# Reading a minibinder interface on orotate phosphoribosyltransferase

Target, orotate phosphoribosyltransferase from a marine metagenome: MIYGHFILSSGLRSDAYFQCAKVLQYPEYLTMFGEILSNHFKSYSVDKVISPALGGIVLGTEVGRQLGVKTIFCERIDQNMKLRRGFTIKEGEKILIIEDVLSTGGSLKEVMKLVNHHRGIVCGIGVIVDRSSSKIDLHEEFFSVTKQVANIFSPEDIPDSLRNIPPTKPGSKNIDV

Starting binder, 66 residues: QESPEELSERVLRRVFKLPMDDYPVEFGGSSSSSSSGYELEMSDEALKEFQKAVEKNRKALKKYLQ

Here is the predicted structure of the unmutated complex.
């Protein structure tokens, strides 16, 4: 991948997701990121790990494995985040939320609401990449392995330093807004 | 032999596909104005944990960094 000026659209989110998913297919990288996250949270008395499907499942499973706790995931059904497959959250359980990439935080907020609805306690949130454009106040116990501070530009907001660089790939100028 | 810091930087650049050192941007005429697009930050704790994890897995990571 070449870094530089690129088209800022759904492609940017896709590239970030693609990068993480491609990395996590390798056992050694999965183990490494699982270790970083589990080591951070091992003193938090975590009872269970939850991840949003599908992007968070692989990482969440590895973190739960290294912490020695059950892992579950939630799925969006009819626009609502839900527990399926007989997964449960007991009242008072300390739930760690694991995701691979944080962008807007919308999915993570929905997972937090789901945990609270089942009377669980969100004890922390861990991610590999924080790509948020501003500090999102999701939870006081938020941890990211990295934070991407690169700006996400609209065509109108391109800094002068990038304006003279042609986009590197045919971007999808997706008109379906 | 690579230090833990050097190995960690290689892993970071490989995993996140960051530019190597002074890599020029490859498109529409090379440009010195390509000095920024995005960068990664790590807290002191995250960096420490990353370096420890990289060192613990050094041998296994070798096959991805050759």
């Amino acid at each position: 991948m070449i870094y530089g000026h690129f088209i800022l659209s759904s492609g940017l989110r896709s590239d970030a997701y693609f990068q993480c998913a491609k990395v996590l297919q390798y056992p050694e990288y999965l183990t490494m990121f699982g270790e970083i996250l589990s080591n951070h949270f091992k003193s938090y008395s975590v009872d269970k790990v939850i991840s949003p499907a599908l992007g968070g499942i692989v990482l969440g499973t590895e973190v739960g494995r290294q912490l020695g706790v059950k892992t579950i995931f939630c799925e969006r059904i009819d626009q609502n985040m839900k527990l399926r497959r007989g997964f449960t959250i007991k009242e008072g359980e300390k739930i760690l939320i694991i995701e691979d990439v944080l962008s807007t935080g919308g999915s993570l907020k929905e997972v937090m609401k789901l945990v609270n609805h089942h009377r669980g306690i969100v004890c922390g949130i861990g991610v590999i990449v924080d790509r948020s454009s501003s500090k999102i106040d999701l939870h006081e116990e938020f941890f990211s392995v990295t934070k991407q501070v690169a700006n996400i530009f609209s065509p109108e907001d391109i800094p002068d330093s990038l304006r003279n660089i042609p986009p590197t790939k045919p971007g999808s100028k997706n008109i379906d807004v | 032999q690579e230090s833990p810091e050097e190995l960690s930087e290689r892993v970071l650049r490989r995993v996140f596909k960051l530019p190597m050192d002074d890599y020029p941007v490859e498109f529409g005429g090379s440009s010195s104005s390509s000095s920024s697009g995005y960068e990664l930050e790590m807290s002191d704790e995250a960096l420490k944990e990353f370096q420890k994890a990289v060192e613990k897995n050094r041998k296994a990571l070798k096959k991805y960094l050759q």

The binder's first helix meets target Val23, Tyr29 and Phe33, its strand pairs with target Lys147 and Val149, and its second helix follows the target from Glu28 to His40. All structures and binding effects here are predictions, not experimental findings. Each candidate modifies the reference, the best design so far.

## p.Leu12Ser/p.Leu18Phe/p.Ser33Leu/p.Ser34Tyr

Problem: First-helix Leu12 grazes target Thr146, while nearby Leu18 and loop residues Ser33 and Ser34 lack steady contacts. Explain what these changes do to binding.

Solution: They greatly impair predicted binding. No reliable docked structure emerges, so the cause cannot be assigned.

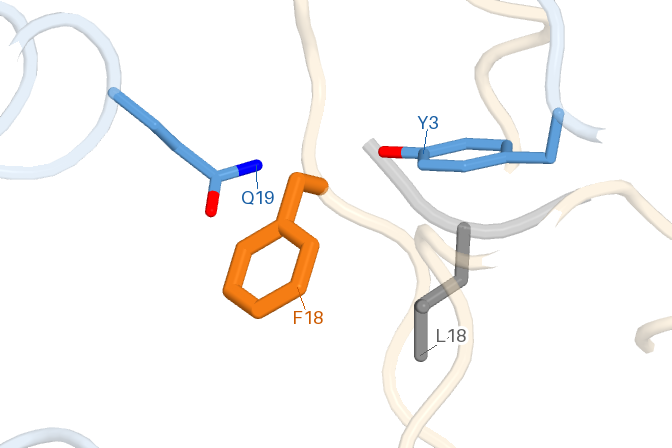
p.Leu18Phe near target Tyr3 and Gln19, with the old side chain gray, the new orange and target residues blue. These views use one predicted model apiece and draw its polar contacts as dashes; the text follows the consensus of the predictions, so the two can differ.

## p.Phe27Gly/p.Leu40Gln/p.Glu45Leu/p.Glu49Arg

Problem: Loop Phe27 touches target His5 and Thr168, and strand Leu40 touches target Gln148. Second-helix Glu45 and Glu49 hydrogen-bond to target His40 and Asn39, respectively. Is this candidate likely stickier?

Solution: No, likely far less sticky. Its placement is uncertain, perhaps because several contacting side chains change together.

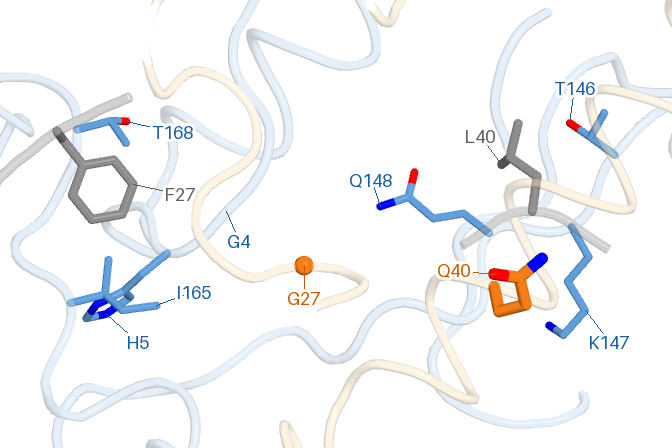
p.Phe27Gly/p.Leu40Gln with target His5, Gln148 and Thr168.

## p.Arg14Ala/p.Val15Tyr/p.Lys17Arg/p.Ala60Phe

Problem: In the first helix, Arg14 brushes target Tyr29, Val15 nestles against target Val23, Tyr29 and Phe33, and Lys17 has no steady partner. Second-helix Ala60 touches target Glu28. Does this candidate bind more strongly than the reference?

Solution: No, it is predicted to be much weaker, without a dependable binding mode. Aromatic rings may crowd positions 15 and 60.

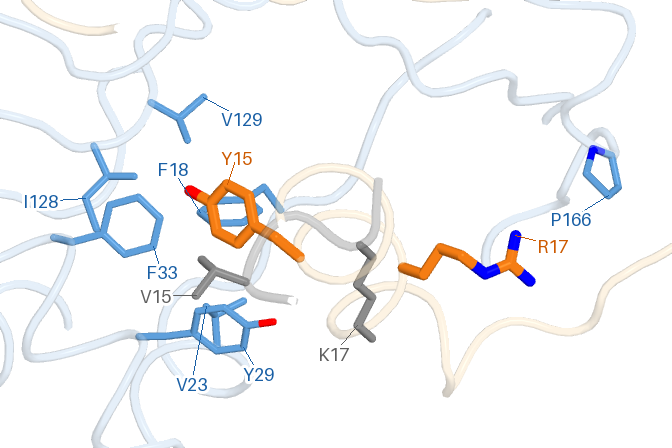
p.Val15Tyr/p.Lys17Arg with target Val23, Tyr29 and Phe33.

## p.Glu49Leu/p.Ala60Pro

Problem: In the second helix, Glu49 hydrogen-bonds to target Asn39, and Ala60 touches target Glu28. Explain the effect on binding.

Solution: Predicted binding improves, making this the reference. The binder shifts, Leu49 lies against target His40 and Phe143, and Pro60 retains the Glu28 contact. Leucine plausibly suits those rings better than a carboxylate, though either change could be responsible.

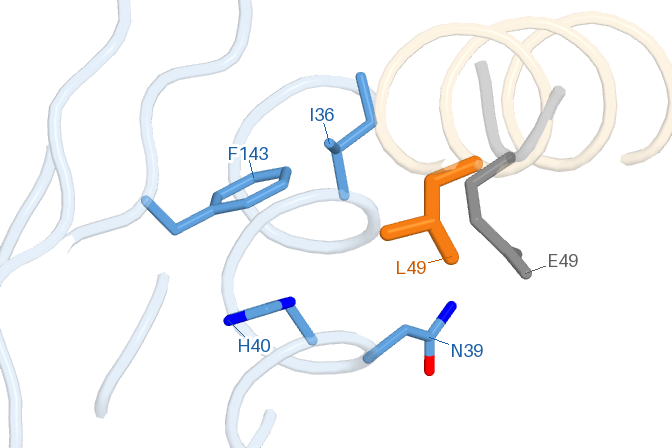
p.Glu49Leu with target Asn39, His40 and Phe143.

## p.Lys17Met/p.Leu61Arg

Problem: First-helix Lys17 has no steady partner, while second-helix Leu61 rests on target Glu28 and Tyr29. Is this candidate likely stickier?

Solution: No, likely far less sticky, with no trustworthy placement. Losing leucine's nonpolar contact may matter, but it is not tested alone.

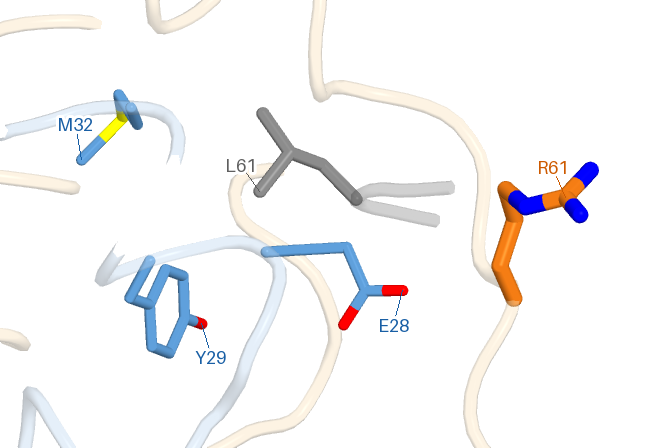
p.Leu61Arg with target Glu28, Tyr29 and Met32.

## p.Lys56Phe

Problem: Second-helix Lys56 forms a salt bridge with target Glu35. Is the phenylalanine variant a stronger binder?

Solution: No, it is predicted to be weaker. Phe56 touches Glu35 without pairing charges, and the binder shifts, taking Leu18 off target Val23, Tyr26 and Tyr29. A bulky nonpolar ring may suit this acidic spot poorly.

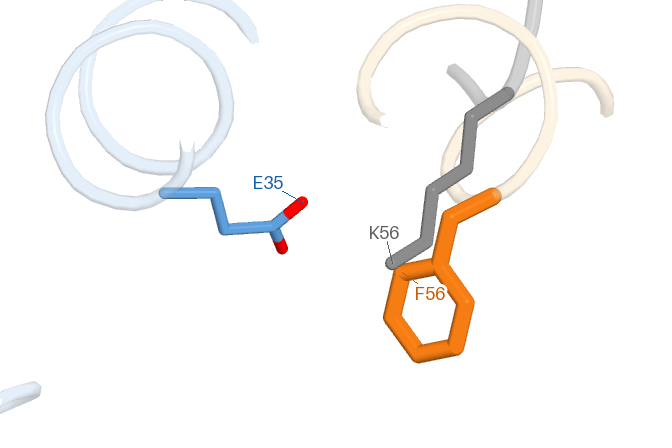
p.Lys56Phe beside target Glu35.

## p.Val54Met

Problem: Second-helix Val54 only skims target Met32. Explain what methionine does to binding.

Solution: It sharply impairs predicted binding. Met54 still only skims Met32, while the binder moves, separating Val11 from target Met32 and Leu18 from target Val23. Despite new backbone hydrogen bonds elsewhere, the longer side chain may disturb how the helices sit.

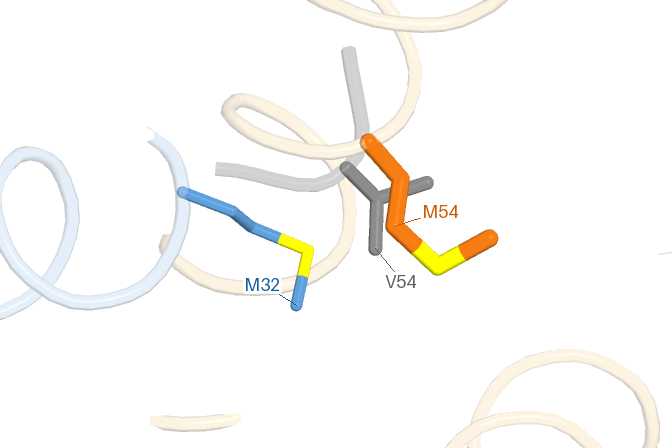
p.Val54Met near target Met32.

## p.Val15Asn/p.Glu39Ser/p.Leu49Tyr/p.Pro60Tyr

Problem: Helical Val15 touches target Val23, Tyr29 and Phe33; Leu49, target His40 and Phe143; and Pro60, target Glu28. Strand Glu39 hydrogen-bonds to target His5 and Val149. Is this candidate likely stickier?

Solution: No, likely far less sticky, and its docking is unresolved. Polar asparagine in a hydrophobic patch is one suspect, and tyrosine's bulk another.

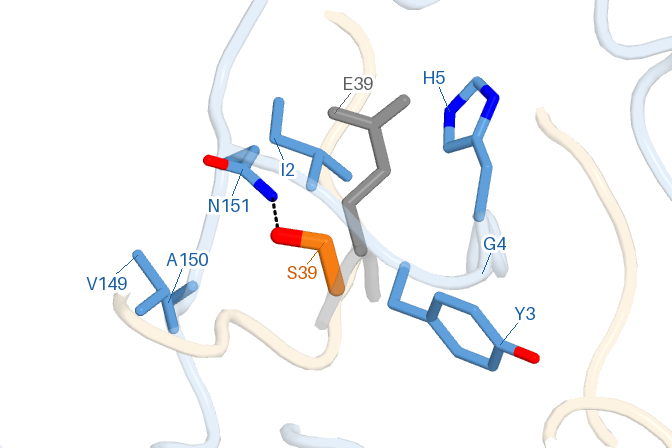
p.Glu39Ser with target His5 and Val149.

## p.Asp22Asn/p.Leu61Gln

Problem: Loop Asp22 forms a salt bridge with target Lys22, and second-helix Leu61 touches target Glu28 and Tyr29. Is this candidate stronger than the reference?

Solution: No, it is predicted to be much weaker. Neither replacement holds a contact, and binder Pro60 and Tyr64 leave target Glu28 and Tyr26, respectively. Together with the Arg61 candidate, this suggests that position 61 prefers a nonpolar residue.

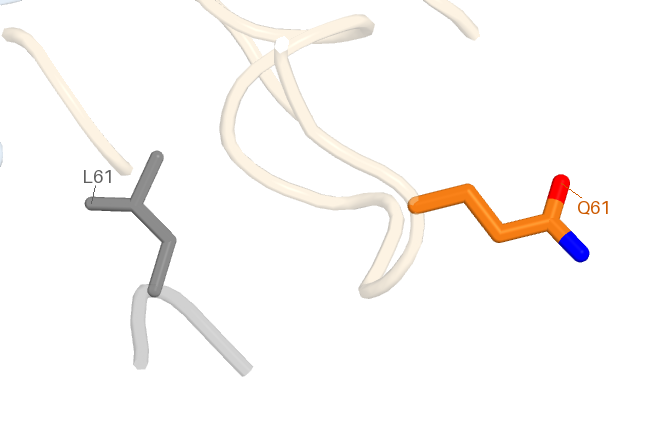
A close-up of p.Leu61Gln, with no target residue near enough to draw.

## p.Glu39Val

Problem: Strand Glu39 hydrogen-bonds to target His5 and pairs backbones with target Val149. Explain what valine does to binding.

Solution: It enhances predicted binding and joins the reference. The binder shifts, and Val39 keeps the backbone pairing while exchanging His5 for target Leu162. Valine's branched shape favors strands, which may explain the gain.

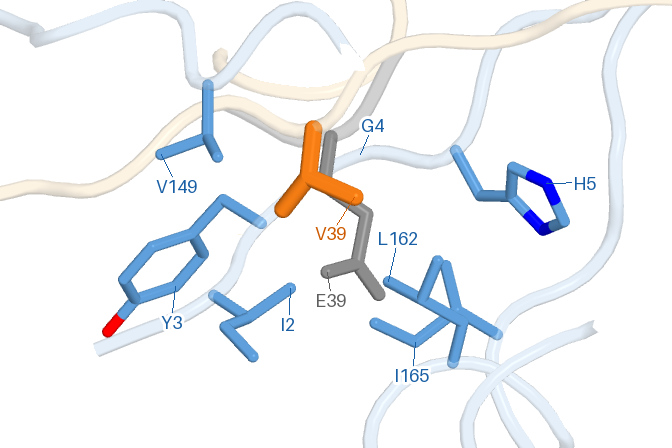
p.Glu39Val with target His5, Val149 and Leu162.

## p.Pro19Gly

Problem: First-helix Pro19 lies against target Phe18 and Gln19. Is glycine likely to make the binder stickier?

Solution: Yes, likely stickier, and the reference adopts it. Gly19 forms a backbone hydrogen bond with target Gln19, and binder Val15 reaches target Phe18. Removing proline's ring frees a backbone NH and probably permits a closer approach.

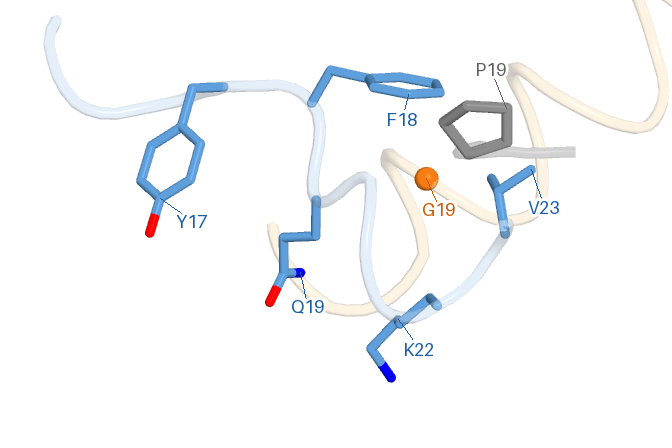
p.Pro19Gly with target Phe18 and Gln19.

## p.Phe50Arg

Problem: Second-helix Phe50 covers target Met32 and Ile36. Is the arginine variant a stronger binder?

Solution: No, it is predicted to be much weaker. Arg50 keeps only Ile36, and the binder shifts, losing contacts elsewhere. This greasy surface probably accommodates a charge poorly.

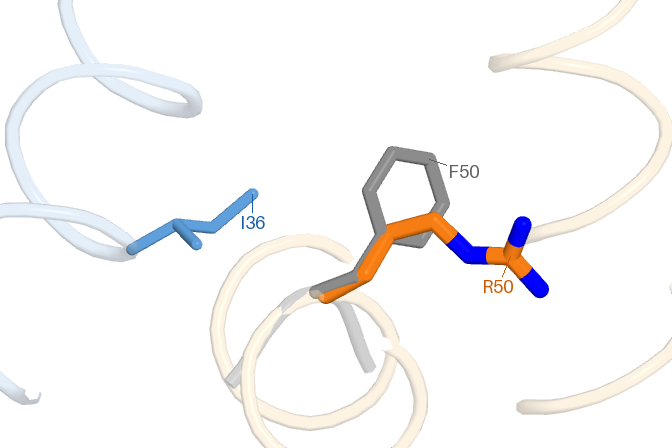
p.Phe50Arg beside target Ile36.

## p.Glu41Gln/p.Lys56Asn

Problem: Strand Glu41 touches target Tyr3 and Val149 and pairs backbones with target Lys147. Second-helix Lys56 bridges to target Glu35. Explain the effect on binding.

Solution: Predicted binding is about unchanged, so the reference stays. Gln41 keeps the pairing, while Asn56 hardly reaches Glu35. The salt bridge seems dispensable here, suggesting that its loss does not fully explain the Phe56 result.

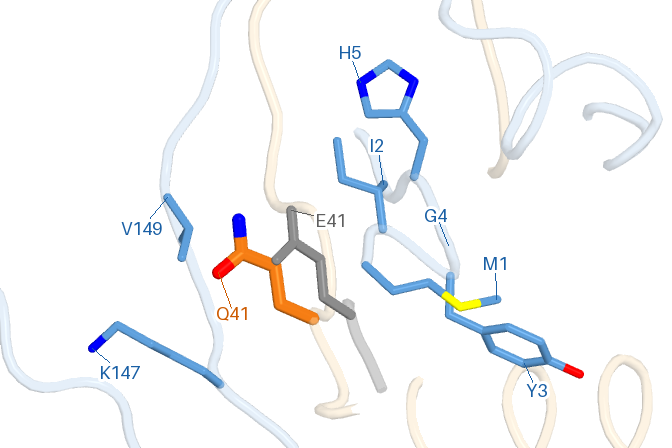
p.Glu41Gln with target Tyr3, Lys147 and Val149.

## p.Glu9Lys/p.Phe27Arg

Problem: Neither first-helix Glu9 nor loop Phe27 has a steady target contact in the current reference. Is this candidate likely stickier?

Solution: No, likely about the same, and neither change is kept. Lys9 remains unpartnered and Arg27 touches target Leu12. Gains and losses elsewhere may cancel.

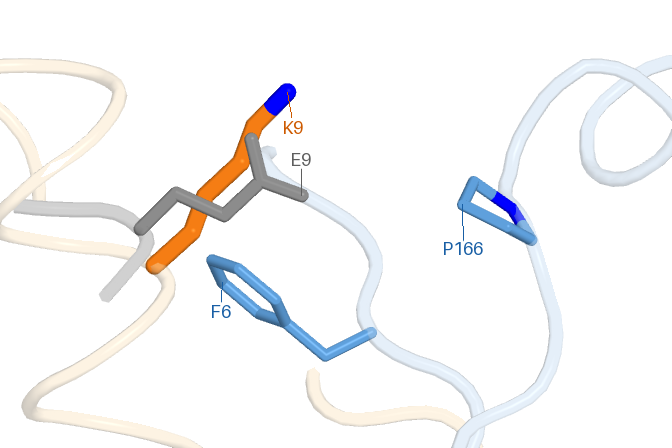
p.Glu9Lys with target Phe6 and Pro166.

## p.Met20Phe/p.Asp22Gly/p.Tyr23Glu/p.Asn57His

Problem: First-helix Met20 touches target Ala16, Tyr17 and Phe18. In the loop, Asp22 bridges to target Lys22, and Tyr23 touches target Ala16, Tyr17 and Gln19. Second-helix Asn57 hydrogen-bonds to target Glu35. Is this candidate stronger than the reference?

Solution: Yes, it is predicted to be stronger and becomes the reference. The binder shifts, and Phe20 additionally reaches target Leu12 and Gln148. His57 keeps the hydrogen bond and leans against Glu35. Gly22 and Glu23 contribute little contact, but binder Asp21 bridges to target Lys22. The broader aromatic contact may help, though no change is isolated.

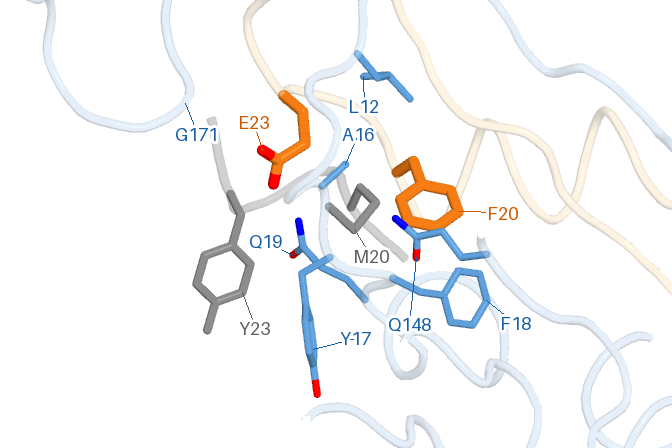
p.Met20Phe/p.Tyr23Glu with target Leu12, Ala16, Tyr17, Phe18 and Gln148.

## What the target wants

The best design overall: QESPEELSERVLRRVFKLGFDGEPVEFGGSSSSSSSGYVLEMSDEALKLFQKAVEKHRKPLKKYLQ

It carries p.Pro19Gly/p.Met20Phe/p.Asp22Gly/p.Tyr23Glu/p.Glu39Val/p.Glu49Leu/p.Asn57His/p.Ala60Pro. Its interface is confidently modelled, and it is predicted to bind far better than the start.

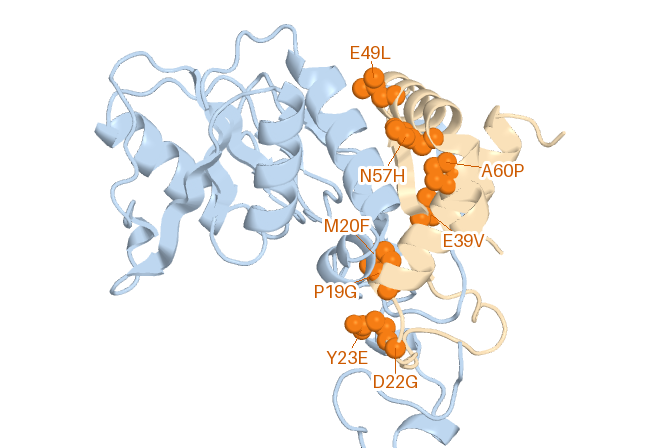
The final complex, with the target pale blue, the binder pale orange and changed side chains as orange spheres.

The predictions favor nonpolar binder residues on the target's helices: Val15 against Val23, Tyr29 and Phe33, Phe50 over Met32 and Ile36, and Leu61 beside Tyr29. They also favor glycine at binder position 19, where the backbones meet, and valine at 39, within a strand paired to the target's. Binder Phe20, Leu49, His57 and Pro60 belong to favorable combinations, though their individual value is unknown.

The predictions argue against arginine at binder position 50, methionine at 54 and phenylalanine at 56. Less certainly, because those changes come in groups, they discourage polar or bulky residues at 15, polar ones at 61 and aromatic ones at 60. Overall, they favor snug nonpolar contacts and backbone hydrogen bonds over preserving any particular salt bridge.